Side chains at the interface of a minibinder and Immunity protein 35

The target was Immunity protein 35 from Streptomyces, or possibly one domain of it. Its binding site ran along a helical surface of mixed hydrophobic and acidic residues and continued onto neighbouring strands and loops.

Target sequence: MTEVSATTEVRSEPESLTPLGHDEYVALLAEVVAESMPRLFAVVQEVGDREDGWVAAWGLAFEDRAEVLPYRGGVRMSLPSAEKALRYFGRGGDVRASLRWIGS

The starting design was an 89-residue minibinder that faced this site with its second and third helices.

Starting sequence: DEREAILRRMRREVMAEGSPELQRTFSRRLARYLELKRMVREAEAYVAKHPGDSEDLEKKIRILKRLMDAIYRFSRFFFKIFLEELRRR

This is the structural model for those sequences.
């Protein structure tokens, strides 16, 4: 005998007490994925006063680290934060590096 | 609940200095977290009173808690970004 059967689960029972069905599980897991997404960013390099600029790398920022992929094949970097990427992409005299965050 | 208190504090600071979009996002996340917390409490209370045949409800409690954890961690992450932006002003 189960308490779920005794409570007539098809009728007016609170949402919190309904058995976990397949569709509900899938929907909840989709929320977990959406709420676990890292922040996407680009590392942009620029030269001159409005002269030129390009994407040097793409990155994913997690709570405690960032993974950065150089746009044209370089070595992937695991860094403590997205801001640390600027240290590596802002070397070279006249080149300035900045982050561009994608989304909220 | 320590996480609830932190979420409320973060929302309060975002309401004071954040964009309308960020204000809406943090308010929605707090509301969802509280809803999930209520559902977990109700389900746990039921399971405690009816041991032995609540397997599906126990599975539900686990995934609801995973969602609560995800909301909290995501909110903390975006709050850090928000604070960094404020410091640069």
């Amino acid at each position: 005998m189960t308490e779920v059967s005794a409570t007539t689960e098809v009728r007016s029972e609170p949402e919190s007490l309904t058995p976990l069905g397949h569709d509900e599980y899938v929907a909840l897991l989709a929320e977990v994925v959406a709420e676990s997404m890292p922040r996407l960013f680009a590392v942009v390099q620029e030269v001159g006063d409005r002269e030129d600029g390009w994407v040097a790398a793409w990155g994913l920022a997690f709570e405690d680290r960032a993974e950065v992929l150089p746009y044209r094949g370089g070595v992937r970097m695991s860094l403590p934060s997205a801001e640390k990427a600027l240290r590596y992409f802002g070397r070279g005299g006249d080149v300035r590096a900045s982050l561009r965050w994608i989304g909220s | 609940d320590e996480r609830e208190a932190i979420l409320r504090r973060m929302r309060r600071e975002v309401m004071a200095e954040g964009s309308p979009e960020l204000q809406r996002t943090f308010s929605r996340r707090l509301a969802r977290y509280l809803e999930l917390k209520r559902m977990v409490r109700e389900a746990e209370a039921y399971v405690a009173k009816h041991p032995g045949d609540s397997e599906d409800l126990e599975k539900k409690i686990r995934i609801l808690k995973r969602l609560m954890d995800a909301i909290y961690r995501f909110s903390r992450f975006f709050f850090k970004i928000f604070l960094e932006e404020l410091r640069r002003r």

All structures and binding effects described here were inferred by computation, not observed in experiments. Each mutant was made from, and compared with, the best design up to that point, called the baseline.

The change p.Tyr46Trp left the modelled interaction about as strong as before. On binder helix 2, both tyrosine and tryptophan rested against target Leu17, so the larger ring found no new partner. Tyrosine stayed.

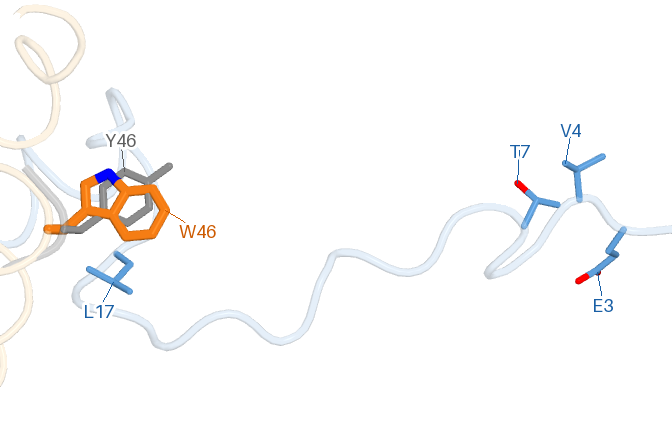
The p.Tyr46Trp change near target Leu17, with the old side chain in gray, the new one in orange and target residues in blue. These views use one predicted model apiece and draw its polar contacts as dashes; the description keeps to bonds found in a majority of the models.

With p.Lys59Trp/p.Ile81Tyr, the modelled interaction weakened, and the pair was dropped. On binder helix 3, Lys59 had only grazed target Leu20, while Ile81 had lain against target Arg39 and Trp101. A bulky tyrosine may have crowded that spot, but the mutant could not be placed reliably, and neither change was tested alone.

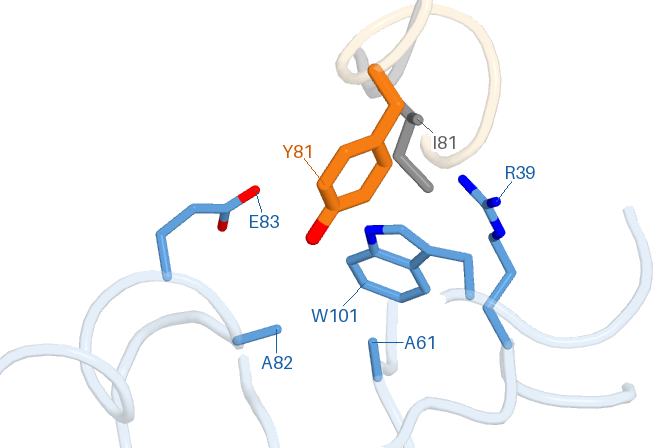
The p.Ile81Tyr change near target Arg39, Glu83 and Trp101.

The mutant p.Arg29Met/p.Ile63Gln also gave a weaker modelled interaction and was set aside. Binder Arg29, on helix 2, had formed a salt bridge with target Glu35, and Ile63, on helix 3, had touched target Leu28. Losing either the charge or the hydrophobic surface could have mattered, though the new binding geometry was uncertain.

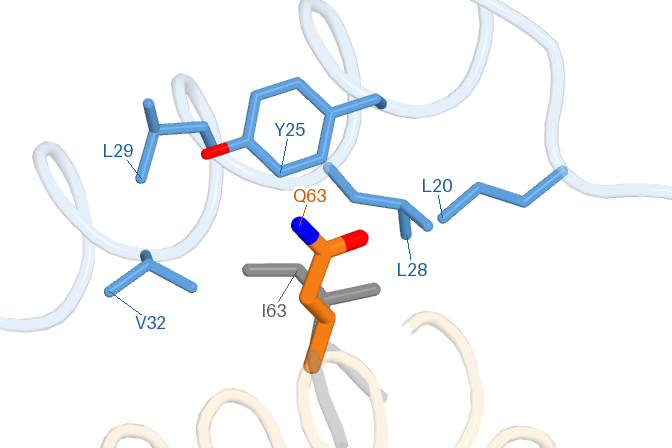
The p.Ile63Gln change laid onto the baseline pose, near target Tyr25, Leu28 and Leu29.

The modelled interaction became much stronger with p.Asp56Gly/p.Phe77Leu. Early in binder helix 3, Asp56 had scarcely reached target Leu20, whereas glycine made a backbone-to-backbone hydrogen bond with it. Farther along, Leu77 kept the phenylalanine's contacts with target Ala61, Phe62 and Glu63, but not Arg39. Binder Ile63, Leu67 and Arg76 also gained packing against target Tyr25, Glu35 and Glu63, respectively. Shedding a negative charge near an acidic surface, trimming a ring, or both may have let the helix settle. This mutant became the baseline.

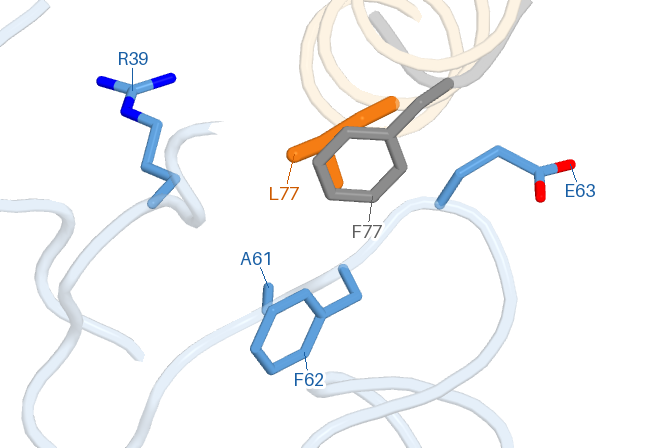
The p.Phe77Leu change among target Arg39, Ala61, Phe62 and Glu63.

Making p.Ile63Val had little effect on the modelled interaction. Binder Ile63 had contacted target Tyr25, Leu28 and Leu29, and valine reached only the first two. A smaller hydrophobic side chain apparently covered enough of this patch, but the baseline kept isoleucine.

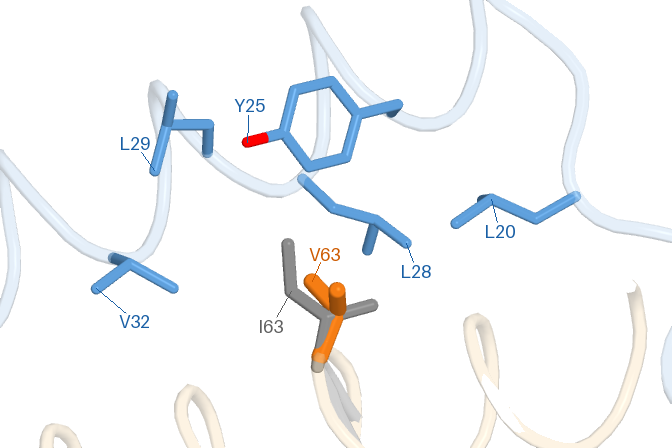
The p.Ile63Val change facing target Tyr25, Leu28 and Leu29.

Together, p.Arg32Tyr/p.Phe74Val/p.Glu84His made the modelled interaction much weaker and were discarded. Binder Arg32 had paired with target Glu31, binder Phe74 had leaned on target Glu35, and binder Glu84 had sat near the like-charged target Glu83. The lost salt bridge was a plausible cost, but with three changes and no dependable pose, the cause remained open.

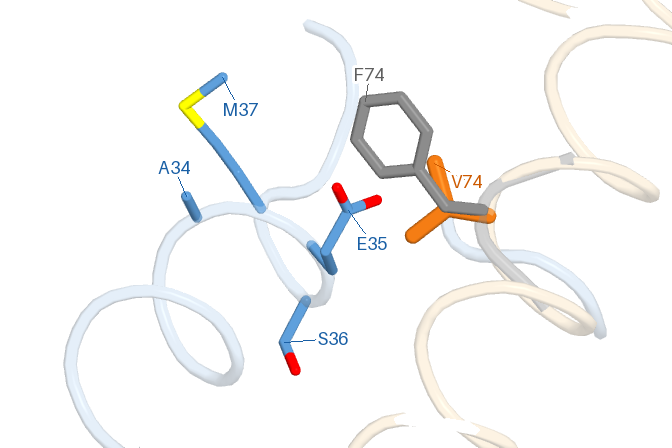
The p.Phe74Val change laid onto the baseline pose, near target Ala34, Glu35 and Met37.

After p.Leu67Gly, the modelled interaction was far weaker. In the middle of binder helix 3, leucine had fitted against target Glu31, Val32 and Glu35, while glycine only brushed Val32. Removing the side chain probably left a gap, and a mid-helix glycine may also have loosened the helix. Leucine was retained.

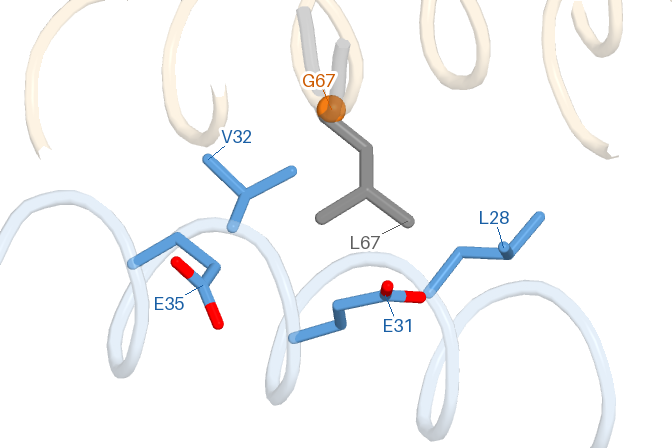
The p.Leu67Gly change opposite target Glu31, Val32 and Glu35.

A weaker modelled interaction followed p.Met39Gln/p.Gly56Glu, so the baseline stood. Met39, on binder helix 2, had touched target Glu15 and Ser16, but glutamine kept only Ser16. Binder Glu56 lost the backbone hydrogen bond to target Leu20, and binder Ile63 lost contact with target Tyr25 and Leu29. An acid at position 56 may have been unwelcome, although its effect was not isolated.

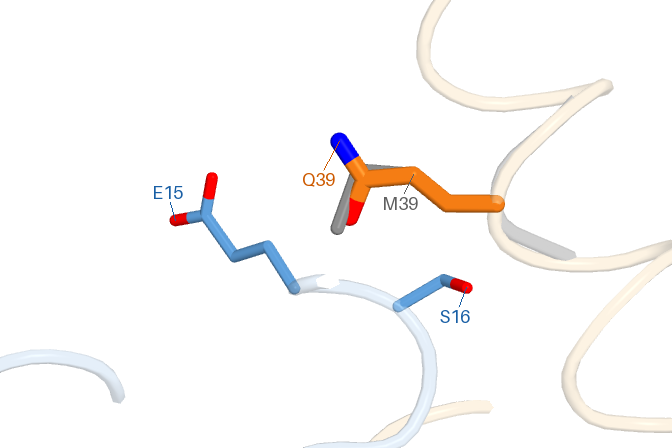
The p.Met39Gln change beside target Glu15 and Ser16.

The pair p.Met39Leu/p.Ala70Glu greatly weakened the modelled interaction and was not kept. Binder Met39 had met target Glu15 and Ser16, and binder Ala70 had sat against target Glu35. No trustworthy pose emerged, but glutamate at position 70 would probably have pushed bulk and negative charge toward that target acid.

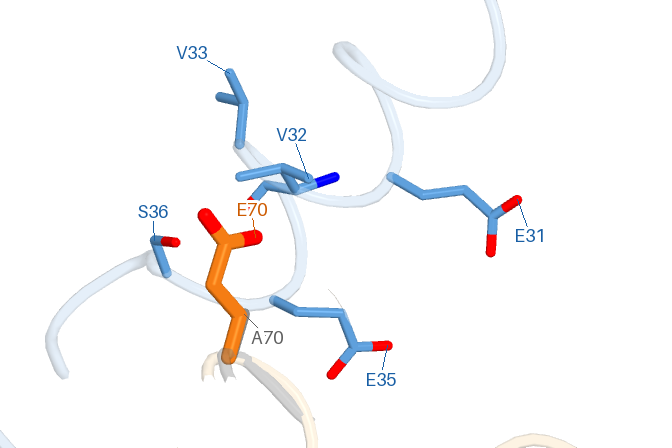
The p.Ala70Glu change laid onto the baseline pose, near target Val32, Glu35 and Ser36.

On its own, p.Ile63Glu made the modelled interaction much weaker. The binder's isoleucine had covered target Tyr25, Leu28 and Leu29, and the mutant had no reliable placement. Burying a carboxylate against hydrophobic residues costs it its water, which likely explained why glutamate fared so differently from valine. Isoleucine remained.

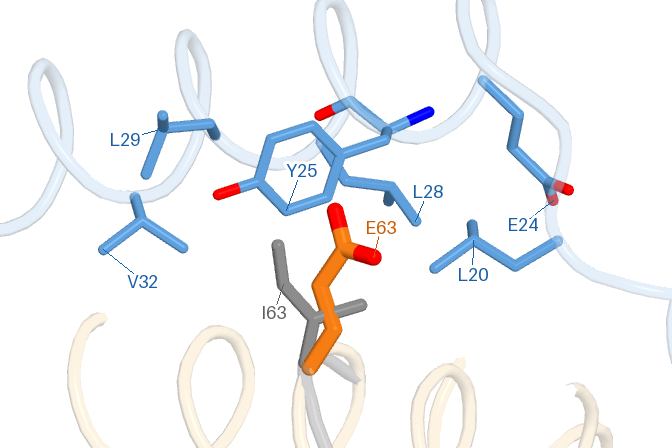
The p.Ile63Glu change laid onto the baseline pose, near target Glu24, Tyr25, Leu28 and Leu29.

The modelled interaction weakened sharply with p.Arg32Asn/p.Leu67Asn/p.Arg73Asn, which was also dropped. Binder Arg32 and Arg73 had formed salt bridges with target Glu31 and Glu63, respectively, and binder Leu67 had nestled against target Glu31, Val32 and Glu35. Short, neutral asparagines seemed poorly suited to either role, though the pose was uncertain and the individual costs unknown.

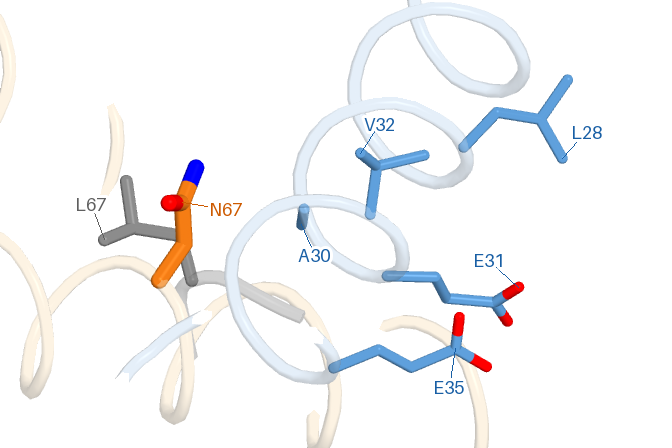
The p.Leu67Asn change near target Leu28, Glu31, Val32 and Glu35.

With p.Phe74Lys, the modelled interaction grew much stronger. At this position on binder helix 3, lysine preserved the packing against target Glu35 and added a hydrogen bond to the backbone of target Ala34. Its carbon chain could stand in for the ring, while its positive tip probably suited the backbone oxygen and nearby acid. It was carried into the baseline.

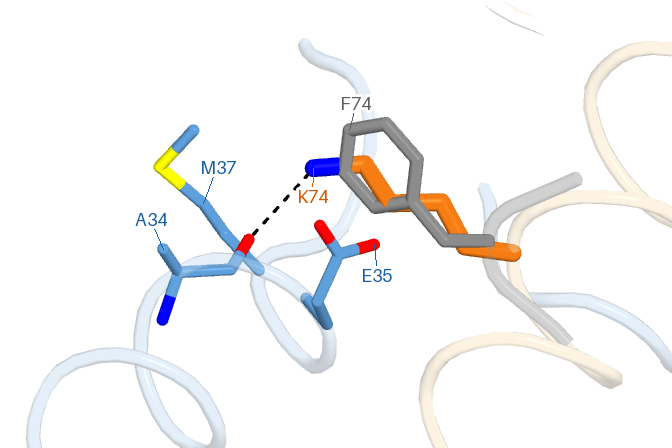
The p.Phe74Lys change beside target Ala34, Glu35 and Met37.

The change p.Ile71Leu neither strengthened nor weakened the modelled interaction appreciably. Both isomers lay against target Glu35. Binder Arg28 gained a salt bridge to that glutamate, while binder Lys74 stopped packing against it and gained a hydrogen bond to the backbone of target Met37. These shifts brought no net benefit, and isoleucine stayed.

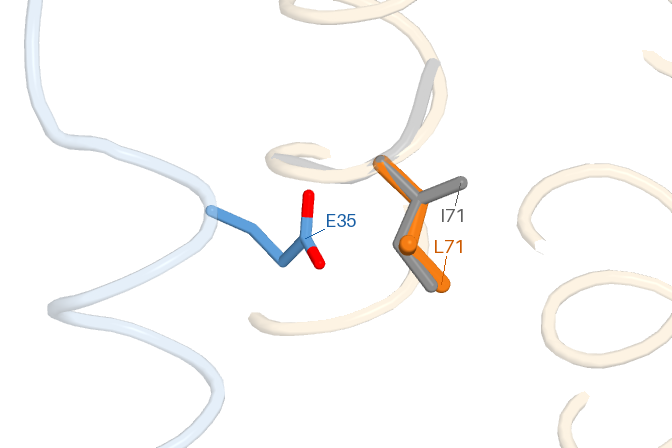
The p.Ile71Leu change next to target Glu35.

The modelled interaction held steady with p.Gly56Arg, which was not adopted. Arginine exchanged glycine's backbone hydrogen bond to target Leu20 for a salt bridge with target Glu13, a hydrogen bond to the backbone of target Leu17 and packing against target Pro19. Position 56 could therefore hold a large residue, suggesting that any drawback of aspartate or glutamate there lay more in charge than in size.

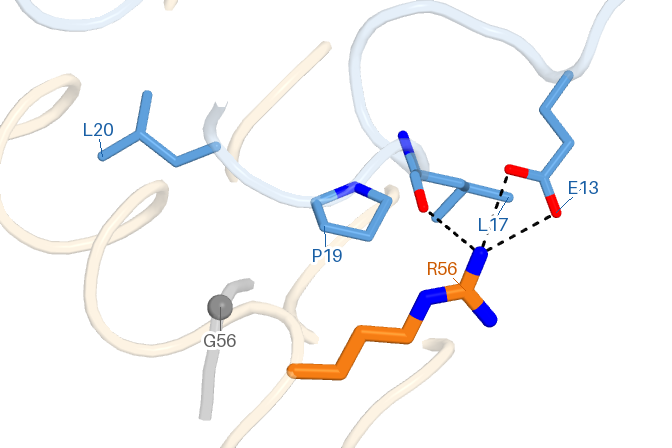
The p.Gly56Arg change near target Glu13, Leu17, Pro19 and Leu20.

The mutant p.Lys74Arg/p.Phe78Asp/p.Lys80Arg strengthened the modelled interaction and became the baseline. Binder Arg74 traded lysine's contacts with target Ala34 and Glu35 for hydrogen bonds to the backbones of target Met37 and Ser104, and lay against the like-charged target Arg39. Binder Asp78 formed a salt bridge with that arginine, replacing phenylalanine's packing against target Arg39 and Ser104 and perhaps offsetting the repulsion. Binder Arg80 kept lysine's hydrogen bond to the target backbone at Glu63 and added one at Phe62. No single change could be credited.

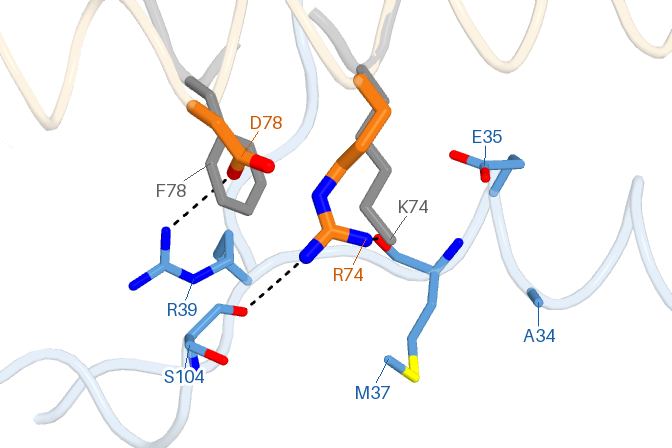
The p.Lys74Arg/p.Phe78Asp changes near target Met37, Arg39 and Ser104.

Combining p.Thr25Ser/p.Ile63Met/p.Leu67Val left the modelled interaction essentially level, and none was retained. Binder position 25 had no persistent target contact in either form. Binder Met63 covered target Tyr25, Leu28 and Leu29 as isoleucine had, while binder Val67 kept target Glu31 and Val32 and exchanged Glu35 for Leu28. Staying hydrophobic seemed to preserve the fit.

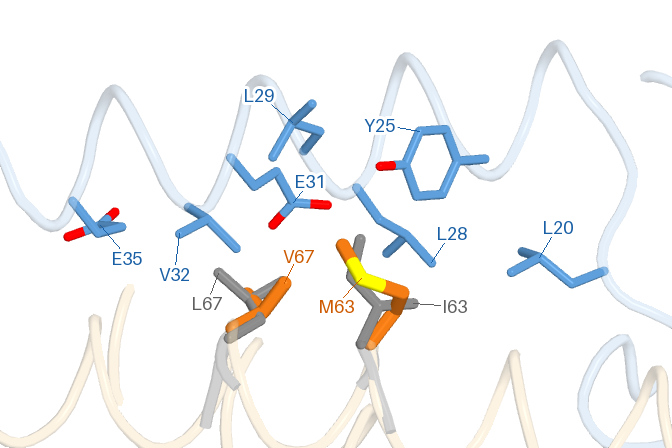
The p.Ile63Met/p.Leu67Val changes facing target Tyr25, Leu28, Leu29, Glu31 and Val32.

Little happened to the modelled interaction with p.Arg66Leu. On binder helix 3, both residues rested on target Val32, so arginine's carbon chain may already have supplied what leucine offered. The baseline kept arginine.

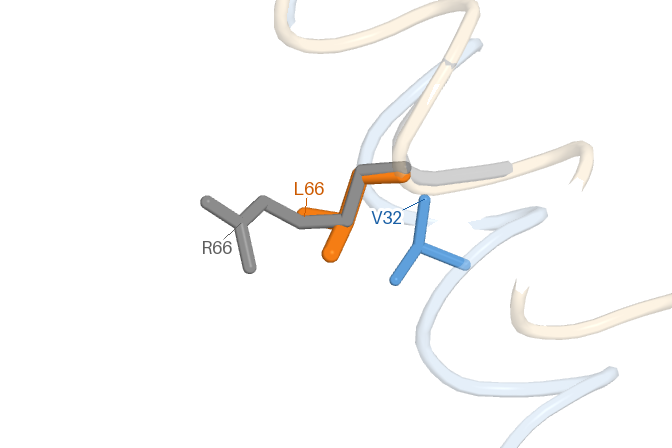
The p.Arg66Leu change beside target Val32.

For p.Lys59Phe, the modelled interaction was again about the same. The binder's lysine had just skimmed target Leu20, whereas the ring lay against target Leu20 and Tyr25. However, binder Gly56 lost its backbone hydrogen bond to that leucine, possibly cancelling the gain. Lysine stayed.

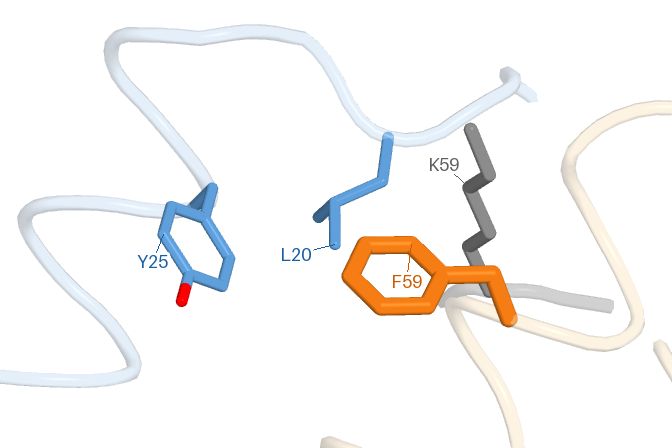
The p.Lys59Phe change near target Leu20 and Tyr25.

Introducing p.Leu67His weakened the modelled interaction. Histidine still touched target Glu31 and Val32 and formed a hydrogen bond with the former, but leucine's contact with target Glu35 disappeared, as did that between binder Arg66 and target Val32. The polar ring apparently replaced aliphatic packing only in part, and it was not kept.

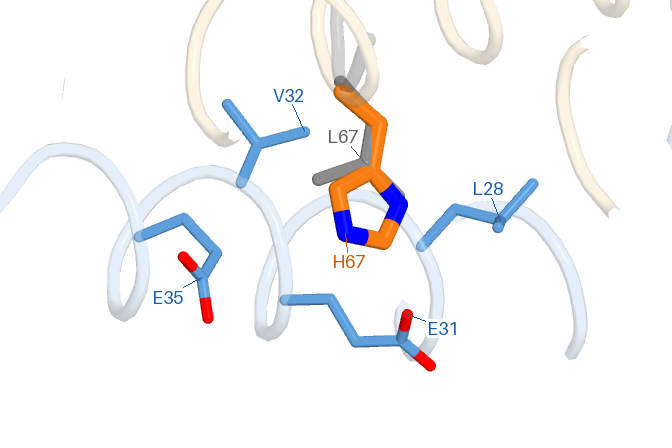
The p.Leu67His change opposite target Leu28, Glu31, Val32 and Glu35.

The best design overall carried p.Asp56Gly/p.Phe74Arg/p.Phe77Leu/p.Phe78Asp/p.Lys80Arg relative to the start. Its modelled interaction was much stronger than the starting design's, and its interface was predicted with confidence.

Final sequence: DEREAILRRMRREVMAEGSPELQRTFSRRLARYLELKRMVREAEAYVAKHPGDSEGLEKKIRILKRLMDAIYRRSRLDFRIFLEELRRR

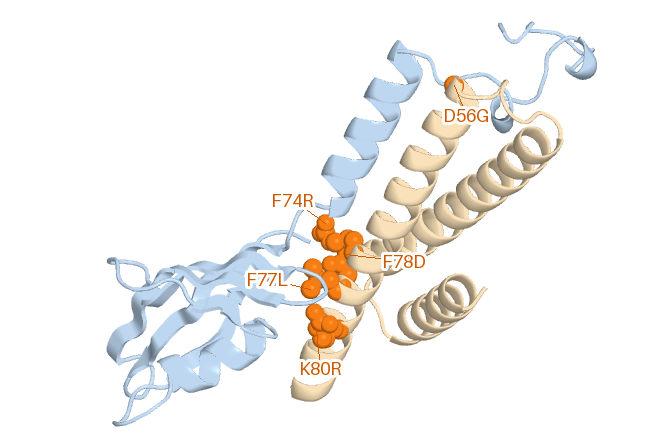
The whole final complex, with the target in pale blue, the binder in pale orange and side chains that differ from the start as orange spheres.

Against this target, the predictions favored a hydrophobic centre on binder helix 3. Position 63 accepted isoleucine, valine or methionine against the patch around target Tyr25 and Leu28. Position 67 suited leucine against target Val32, with valine tolerated in a combined mutant. Binder Leu77 and Ile81 extended the packing onto the target's strands.

Around that centre, the predictions favored complementary charges and hydrogen bonds to the target backbone. The clearest single gain came from a long, positive side chain at binder position 74, while Gly56, Leu77, Asp78 and Arg80 entered only as parts of combinations. Binder Arg29, Arg32 and Arg73 paired with target Glu35, Glu31 and Glu63, respectively, though none was tested alone.

The predictions argued against an acid at binder position 63 and against glycine or a polar residue at 67. Less directly, they disfavored acids at 56 and 70. Adding aromatic bulk at 46 or 59, or leucine at 66, offered no predicted advantage.